Editing a minibinder against a Streptomyces carrier domain

The target was a carrier domain-containing protein from an unclassified Streptomyces, possibly one domain of a longer chain.

Target sequence: MTAAVRTTLDTVRTLIKGSLEHPALLDRLGDEEDFARAGIGSGELIRIALSLEDELGRPLQDEELLGLTSVRAVASLIGAEAN

The site spanned helices and adjoining loops. Target L45, I46, L50, L65 and L66 offered nonpolar surface, R47, E53 and D62 supplied charges, and G41, S42 and G43 formed a run of small residues.

Starting 89-residue minibinder: NRRFIRRLIRNIRRFLFLFKHRVKNGKMSEDERKDDMYDFLGFIEELIEEDEDFPGGDEFIERLEEFFEAVLDGDEERAREAFEKLAGQ

The two are predicted to dock like this:
């Protein structure tokens, strides 16, 4: 785990926090915890997806939508885009 | 106006994709399905209020509510009819 990976996780948390109805929920959520089990709804996932598309500069595929399951999963998507 | 409507429909389609996946996996009670759909309705309403004044916004929300009610009831024919009205705006 490098400092660049930790910075990416922090960036992802900031992006997700801006998309949630209850942002404080994210403060209690570990990097690996499942969004659905934490109470993040489908509409909130769409908001997260829209913010992520702005960050990446491209639309997400349907398969990528299903992959938005945790902070780490989102960070992995961003890291894969950067190579 | 046409671009804005296409964007709304895209968001609705993607929501349904996620929603159906969660329902199919046996993960949502009736109350949870209602909560999820009504939370999403609130999101669409916010988009309409934030963008350029969309004179048909109230009608669009009403059609979307009819669509979601039909989906929750399992009434495929009513849902199809409601979605056609929605997509035709």

The binder met this site with its first two helices. All structures and binding outcomes were computed predictions, and none was measured. A script chose the edits, always in the binder, and each mutant was built from and compared with the incumbent, the best design so far.

F17K+F40L weakened predicted binding. In helix 1, binder F17 had rested against target D62 and L66, whereas lysine only grazed D62. In helix 2, L40 made firmer contact with target I46, but elsewhere binder R10 lost its salt bridge to target E53. An opposite charge near D62 may have been a poor substitute for ring packing, though neither edit was tested alone.

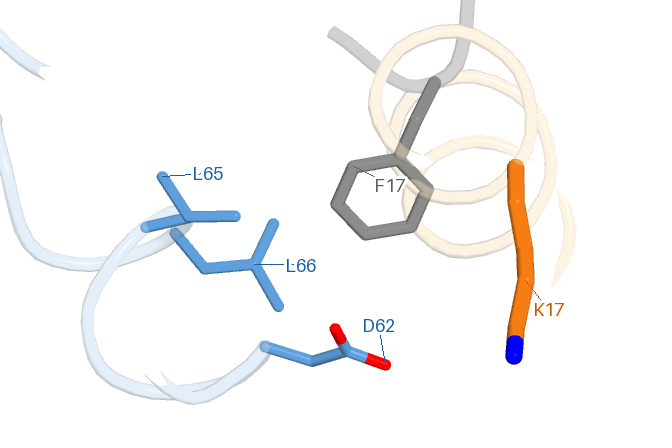
F17K beside target D62, L65 and L66, with the old side chain in gray, the new one in orange and target residues in blue. Dashes in these pictures mark polar contacts in a single prediction; the text goes by what most predictions agree on, which may be fewer bonds.

With the incumbent as the baseline, K27L raised predicted affinity and was carried forward. This loop lysine had made no lasting contact, while leucine brushed target R37. Binder F15 also gained packing against target G43, and binder D36 against target G41. Removing a positive charge near an arginine may have let this edge settle closer.

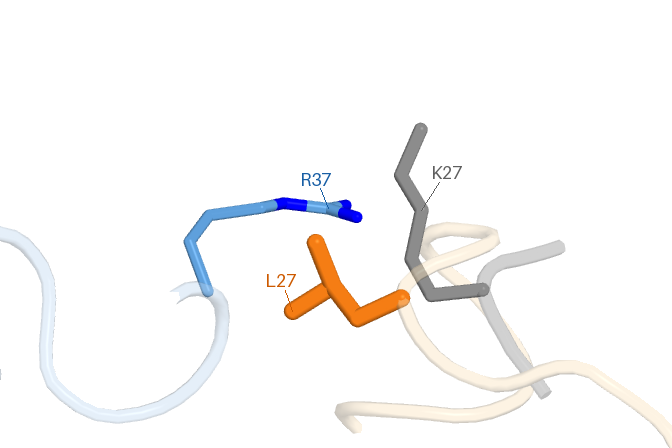
K27L beside target R37.

Compared with the incumbent, the binder carrying F15E+E46D showed a large loss of predicted affinity. F15, in helix 1, had covered target S42 and G43, and E46, in helix 2, had lightly touched target R47. The mutant could not be placed reliably, so its contacts were unknown. Burying a carboxylate in place of the ring was a plausible cost, but the shorter acid at 46 could also have contributed.

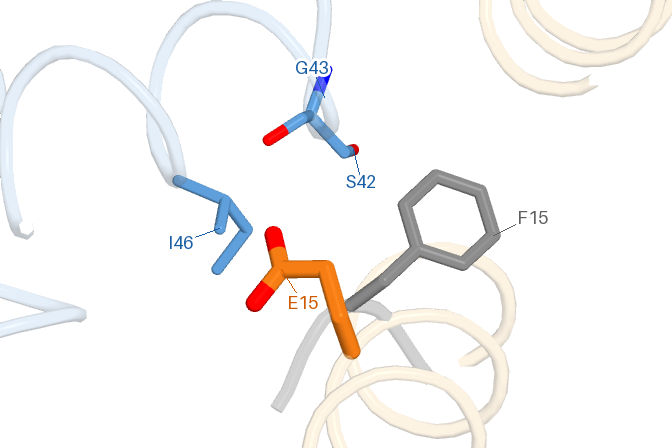
F15E laid onto the earlier design's pose, with target S42, G43 and I46.

Carrying R14K+F40W, the modelled complex appeared far less stable than the incumbent. In helix 1, lysine kept the salt bridge to target E53 and the packing against target L65, but lost arginine's hydrogen bond to the backbone of target L60. W40 met target G43 as phenylalanine had. Among other shifts, binder R10 lost its salt bridge, while binder L18 left target L65 and met S42. Charge alone seemed insufficient at 14, although the bulky tryptophan may have shared the blame.

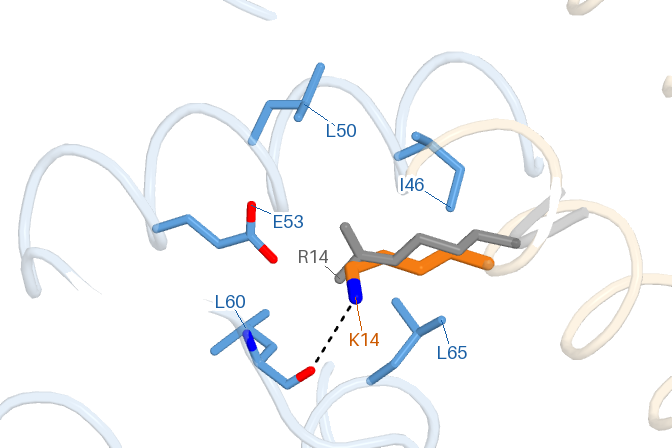
R14K among target I46, L50, E53, L60 and L65.

The predicted affinity of F17D+L27N was far lower than the incumbent's. Aspartate gave up the ring's packing on target D62 and L66 and put a negative charge near D62, which probably repelled it. Asparagine in the loop lost the light touch on target R37, and the contacts with target G41 and G43 that had arrived with K27L disappeared.

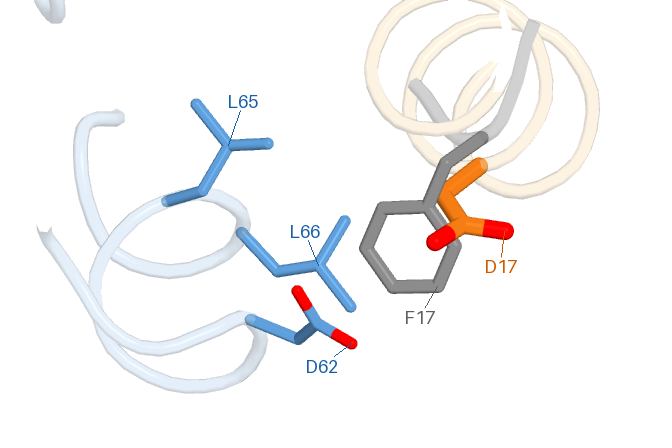
F17D beside target D62, L65 and L66.

For L18A, the direction of predicted binding was downward. From helix 1, leucine had nestled against target L45, I46 and L65, while alanine only skimmed target S42, L45 and L66. This single edit suggested that a methyl group was too small to cover the nonpolar patch.

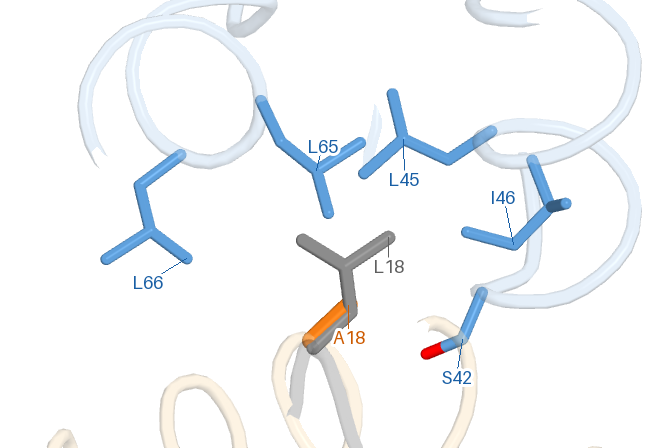
L18A among target S42, L45, I46, L65 and L66.

R13H+R14I greatly weakened predicted binding. In helix 1, histidine lost a marginal contact with target D62. Isoleucine lay against target I46, L50 and L65, but surrendered the salt bridge to target E53 and the hydrogen bond to target L60. Binder R10 picked up that backbone bond, and nearby packing rearranged. The added nonpolar contact apparently did not make up for the missing arginines.

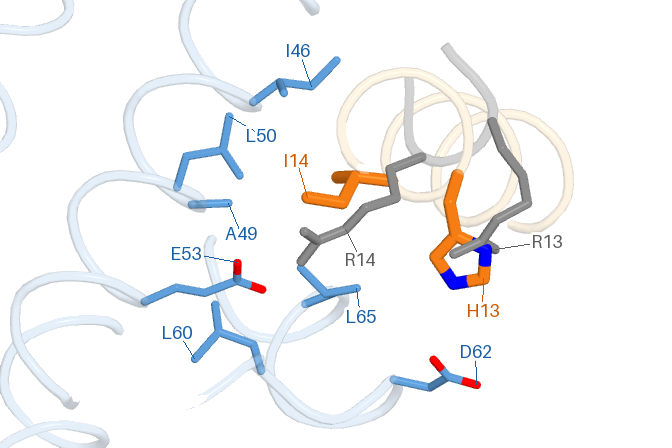
R13H+R14I with target I46, A49, L50, E53, L60, D62 and L65.

L27M+D39E kept predicted affinity at about the incumbent's level and was not retained. Methionine in the loop brushed target A36 instead of R37. In helix 2, D39 had sat near target E21, and E39 sat near target E44. One faint contact and one like-charge pairing had each been traded for another, consistent with little net change.

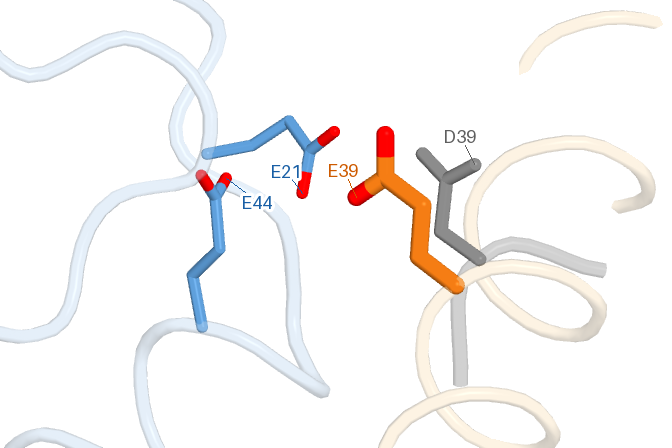
D39E with target E21 and E44.

Compared with the incumbent, the binder carrying L18V+F19H showed a gain in predicted affinity, and both helix 1 edits were kept. Valine retained target L45 and packed against S42, giving up I46 and L65. Histidine grazed target S42 just as phenylalanine had, and binder D36 lost its packing with target G41. These contacts did not explain the gain, and neither edit could be credited alone.

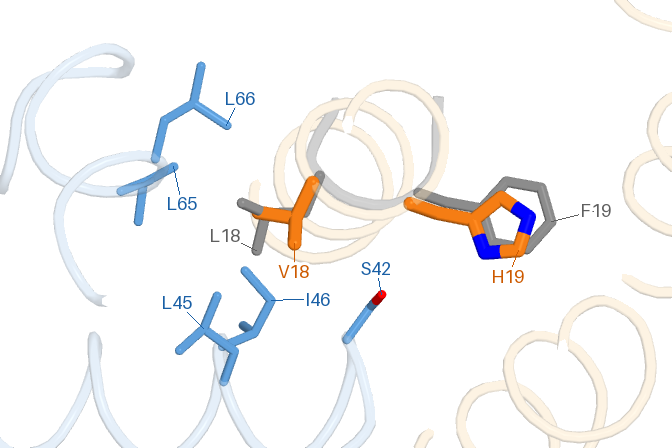
L18V+F19H with target S42, L45, I46, L65 and L66.

Carrying R14I+D36Y, the modelled complex appeared far less stable than the incumbent, and no trustworthy arrangement emerged. Binder R14 had engaged target E53, L60 and L65, while D36, in helix 2, had hydrogen-bonded to both the backbone and side chain of target S42. The pair probably removed two polar anchors at once.

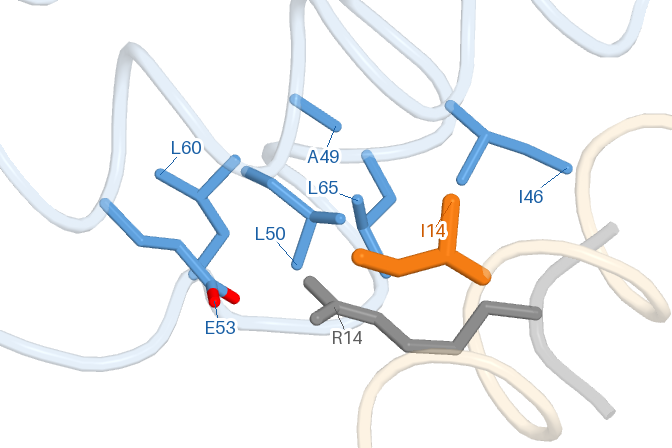
R14I among target I46, A49, L50, E53, L60 and L65.

The computed affinity of V18S+D36E was far lower than the incumbent's, with the binder's placement left uncertain. Serine put a small polar group where valine had met target S42 and L45. Glutamate preserved the charge at 36, but its extra carbon may have spoiled the hydrogen-bond geometry at target S42. Either edit could have been responsible.

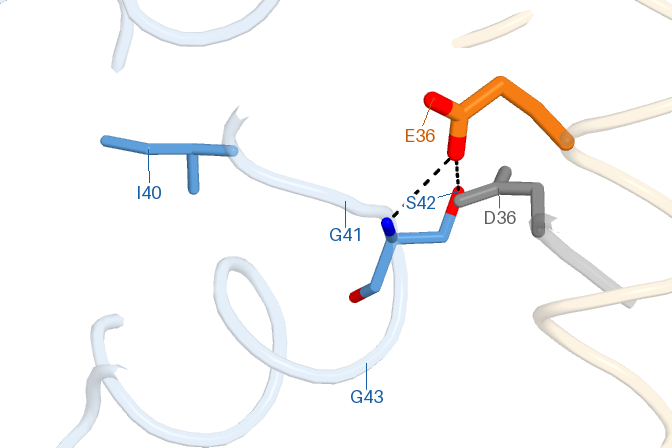
D36E beside target I40, G41, S42 and G43.

For R14V+K20R, predicted binding moved sharply downward, and no dependable binding mode was found. K20, in helix 1, had made no steady contact with the target, so suspicion fell mainly on valine, which could not reproduce arginine's bonds to target E53 and L60. That inference fitted the earlier replacements of R14, though each had also come with a second edit.

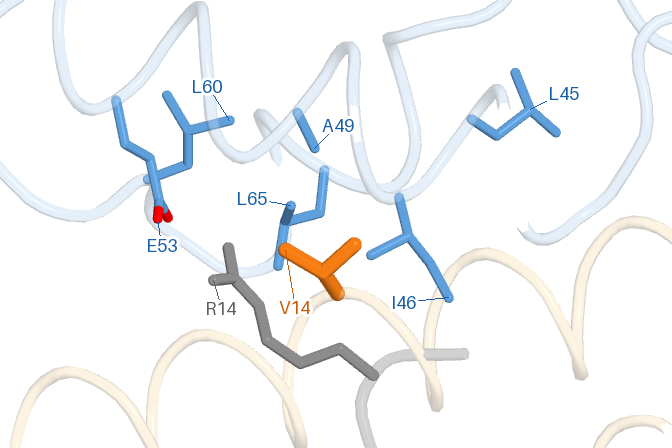
R14V among target L45, I46, A49, E53, L60 and L65.

F15K+F40A greatly weakened predicted binding and left the complex without a reliable geometry. The two rings, one from each helix, had converged on target G43, with F15 also covering target S42. Glycine leaves backbone exposed for a broad side chain to lie against, and a flexible charged lysine and a small alanine were probably poor replacements for that cover.

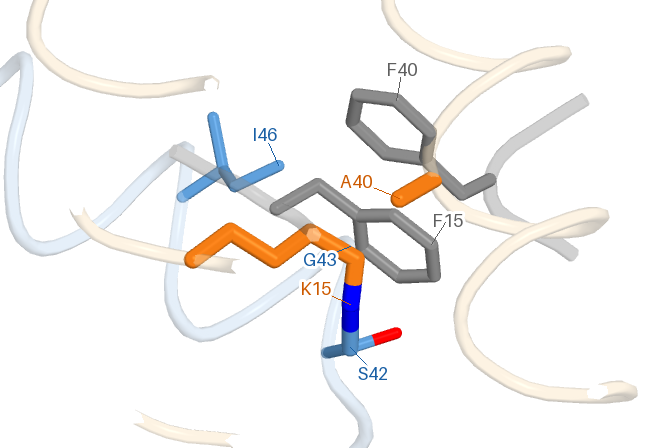
F15K+F40A with target S42, G43 and I46.

With the incumbent as the baseline, R22F lowered predicted affinity. This helix 1 arginine had leaned on target A36 and hydrogen-bonded to the backbone of target I40. Phenylalanine packed more widely, against target A36, G41, S42 and L45, and binder L27, D36 and F43 also gained contacts. The ring could not donate the hydrogen bond, however, suggesting that this bond or the charge was worth more than the extra packing.

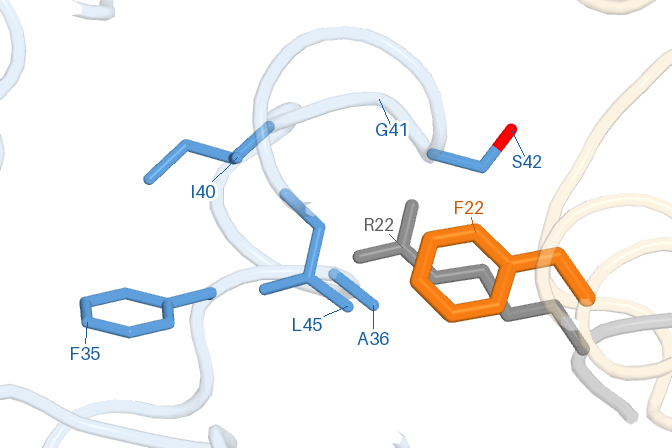
R22F among target F35, A36, I40, G41, S42 and L45.

Compared with the incumbent, the binder carrying N11L+N25R showed a gain in predicted affinity and took its place. Both positions lay in helix 1. N11 had only skimmed target I46 and L50, whereas leucine settled against L50. Position 25 made no lasting contact before or after. The new leucine-to-leucine packing was the likelier explanation, although no mutant isolated it.

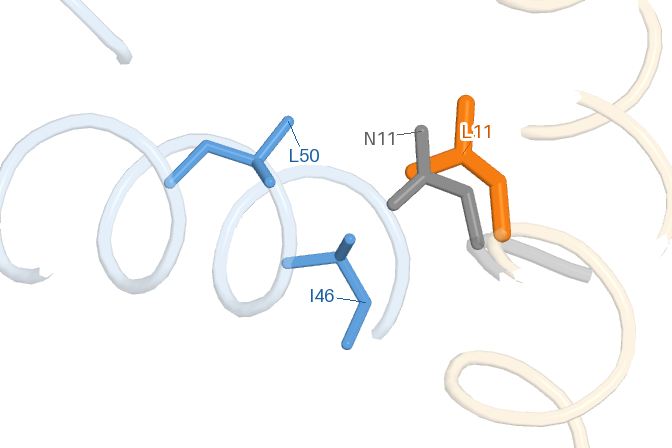
N11L beside target I46 and L50.

Carrying M28R, the modelled complex appeared less stable than the incumbent. The loop methionine had had no regular partner, while arginine hydrogen-bonded to the backbone of target A36, and binder V18 gained contact with target L65. Binder D36, however, lost its hydrogen bonds and packing with target S42. The new bond seemed to have come at the expense of a more valuable anchor.

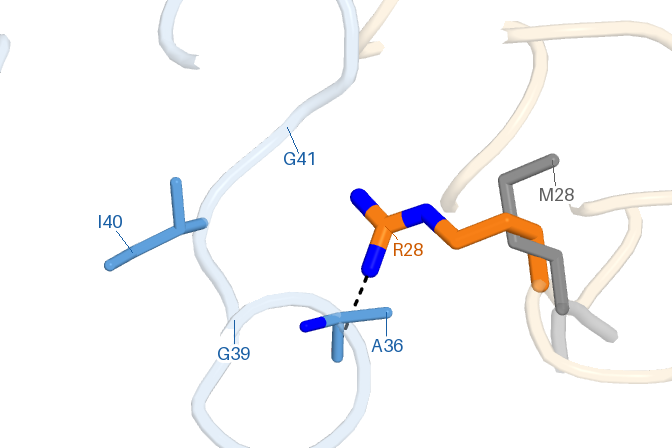
M28R with target A36, G39, I40 and G41.

The predicted affinity of F43I was about the same as the incumbent's, and the edit was not kept. In helix 2, phenylalanine had rested against target R47, and isoleucine held that contact while adding target G43. An aromatic ring did not seem necessary there.

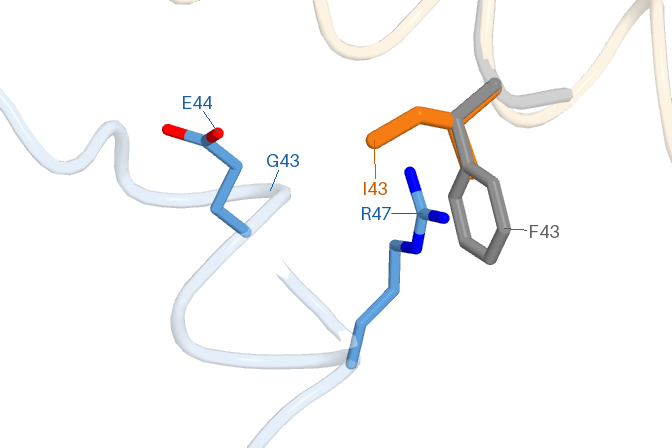
F43I beside target G43, E44 and R47.

The best design overall carried N11L+L18V+F19H+N25R+K27L. It was predicted to bind far better than the starting design, and its interface was modelled with confidence.

Final sequence: NRRFIRRLIRLIRRFLFVHKHRVKRGLMSEDERKDDMYDFLGFIEELIEEDEDFPGGDEFIERLEEFFEAVLDGDEERAREAFEKLAGQ

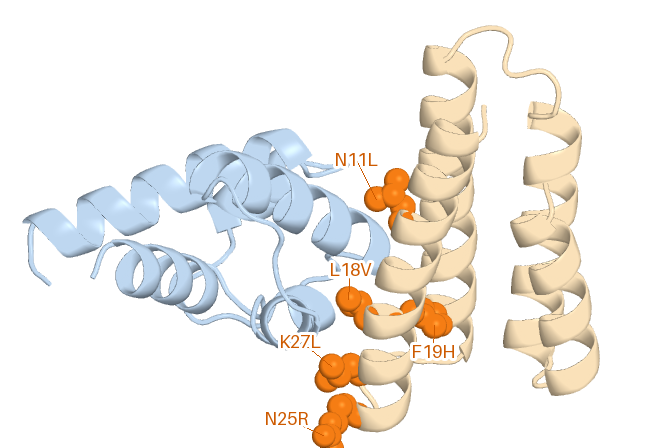
The whole final complex, with the target in pale blue, the binder in pale orange and the side chains that differ from the start as orange spheres.

Taken together, the predictions favored a binder with well-placed polar anchors around nonpolar packing. The anchors were arginine at 14 for target E53 and the L60 backbone, arginine at 22 for the target I40 backbone, and aspartate at 36 for target S42. Of these, only 22 was edited alone. Binder R10 and E46 added salt bridges to target E53 and R47, respectively, and binder H21 lay against target L66.

For packing, the favored binder had leucine at 11 against target L50, phenylalanine at 15 over target S42 and G43, and phenylalanine at 17 against target D62 and L66. Position 18 suited a nonpolar side chain larger than alanine, with valine doing best in the company of H19. Phenylalanine and isoleucine served about equally at 43, and leucine was preferred to lysine at 27. The predictions argued against charges at 15 or 17, against replacing R14, and against new contacts gained at the expense of the hydrogen bonds to target I40, S42 or L60.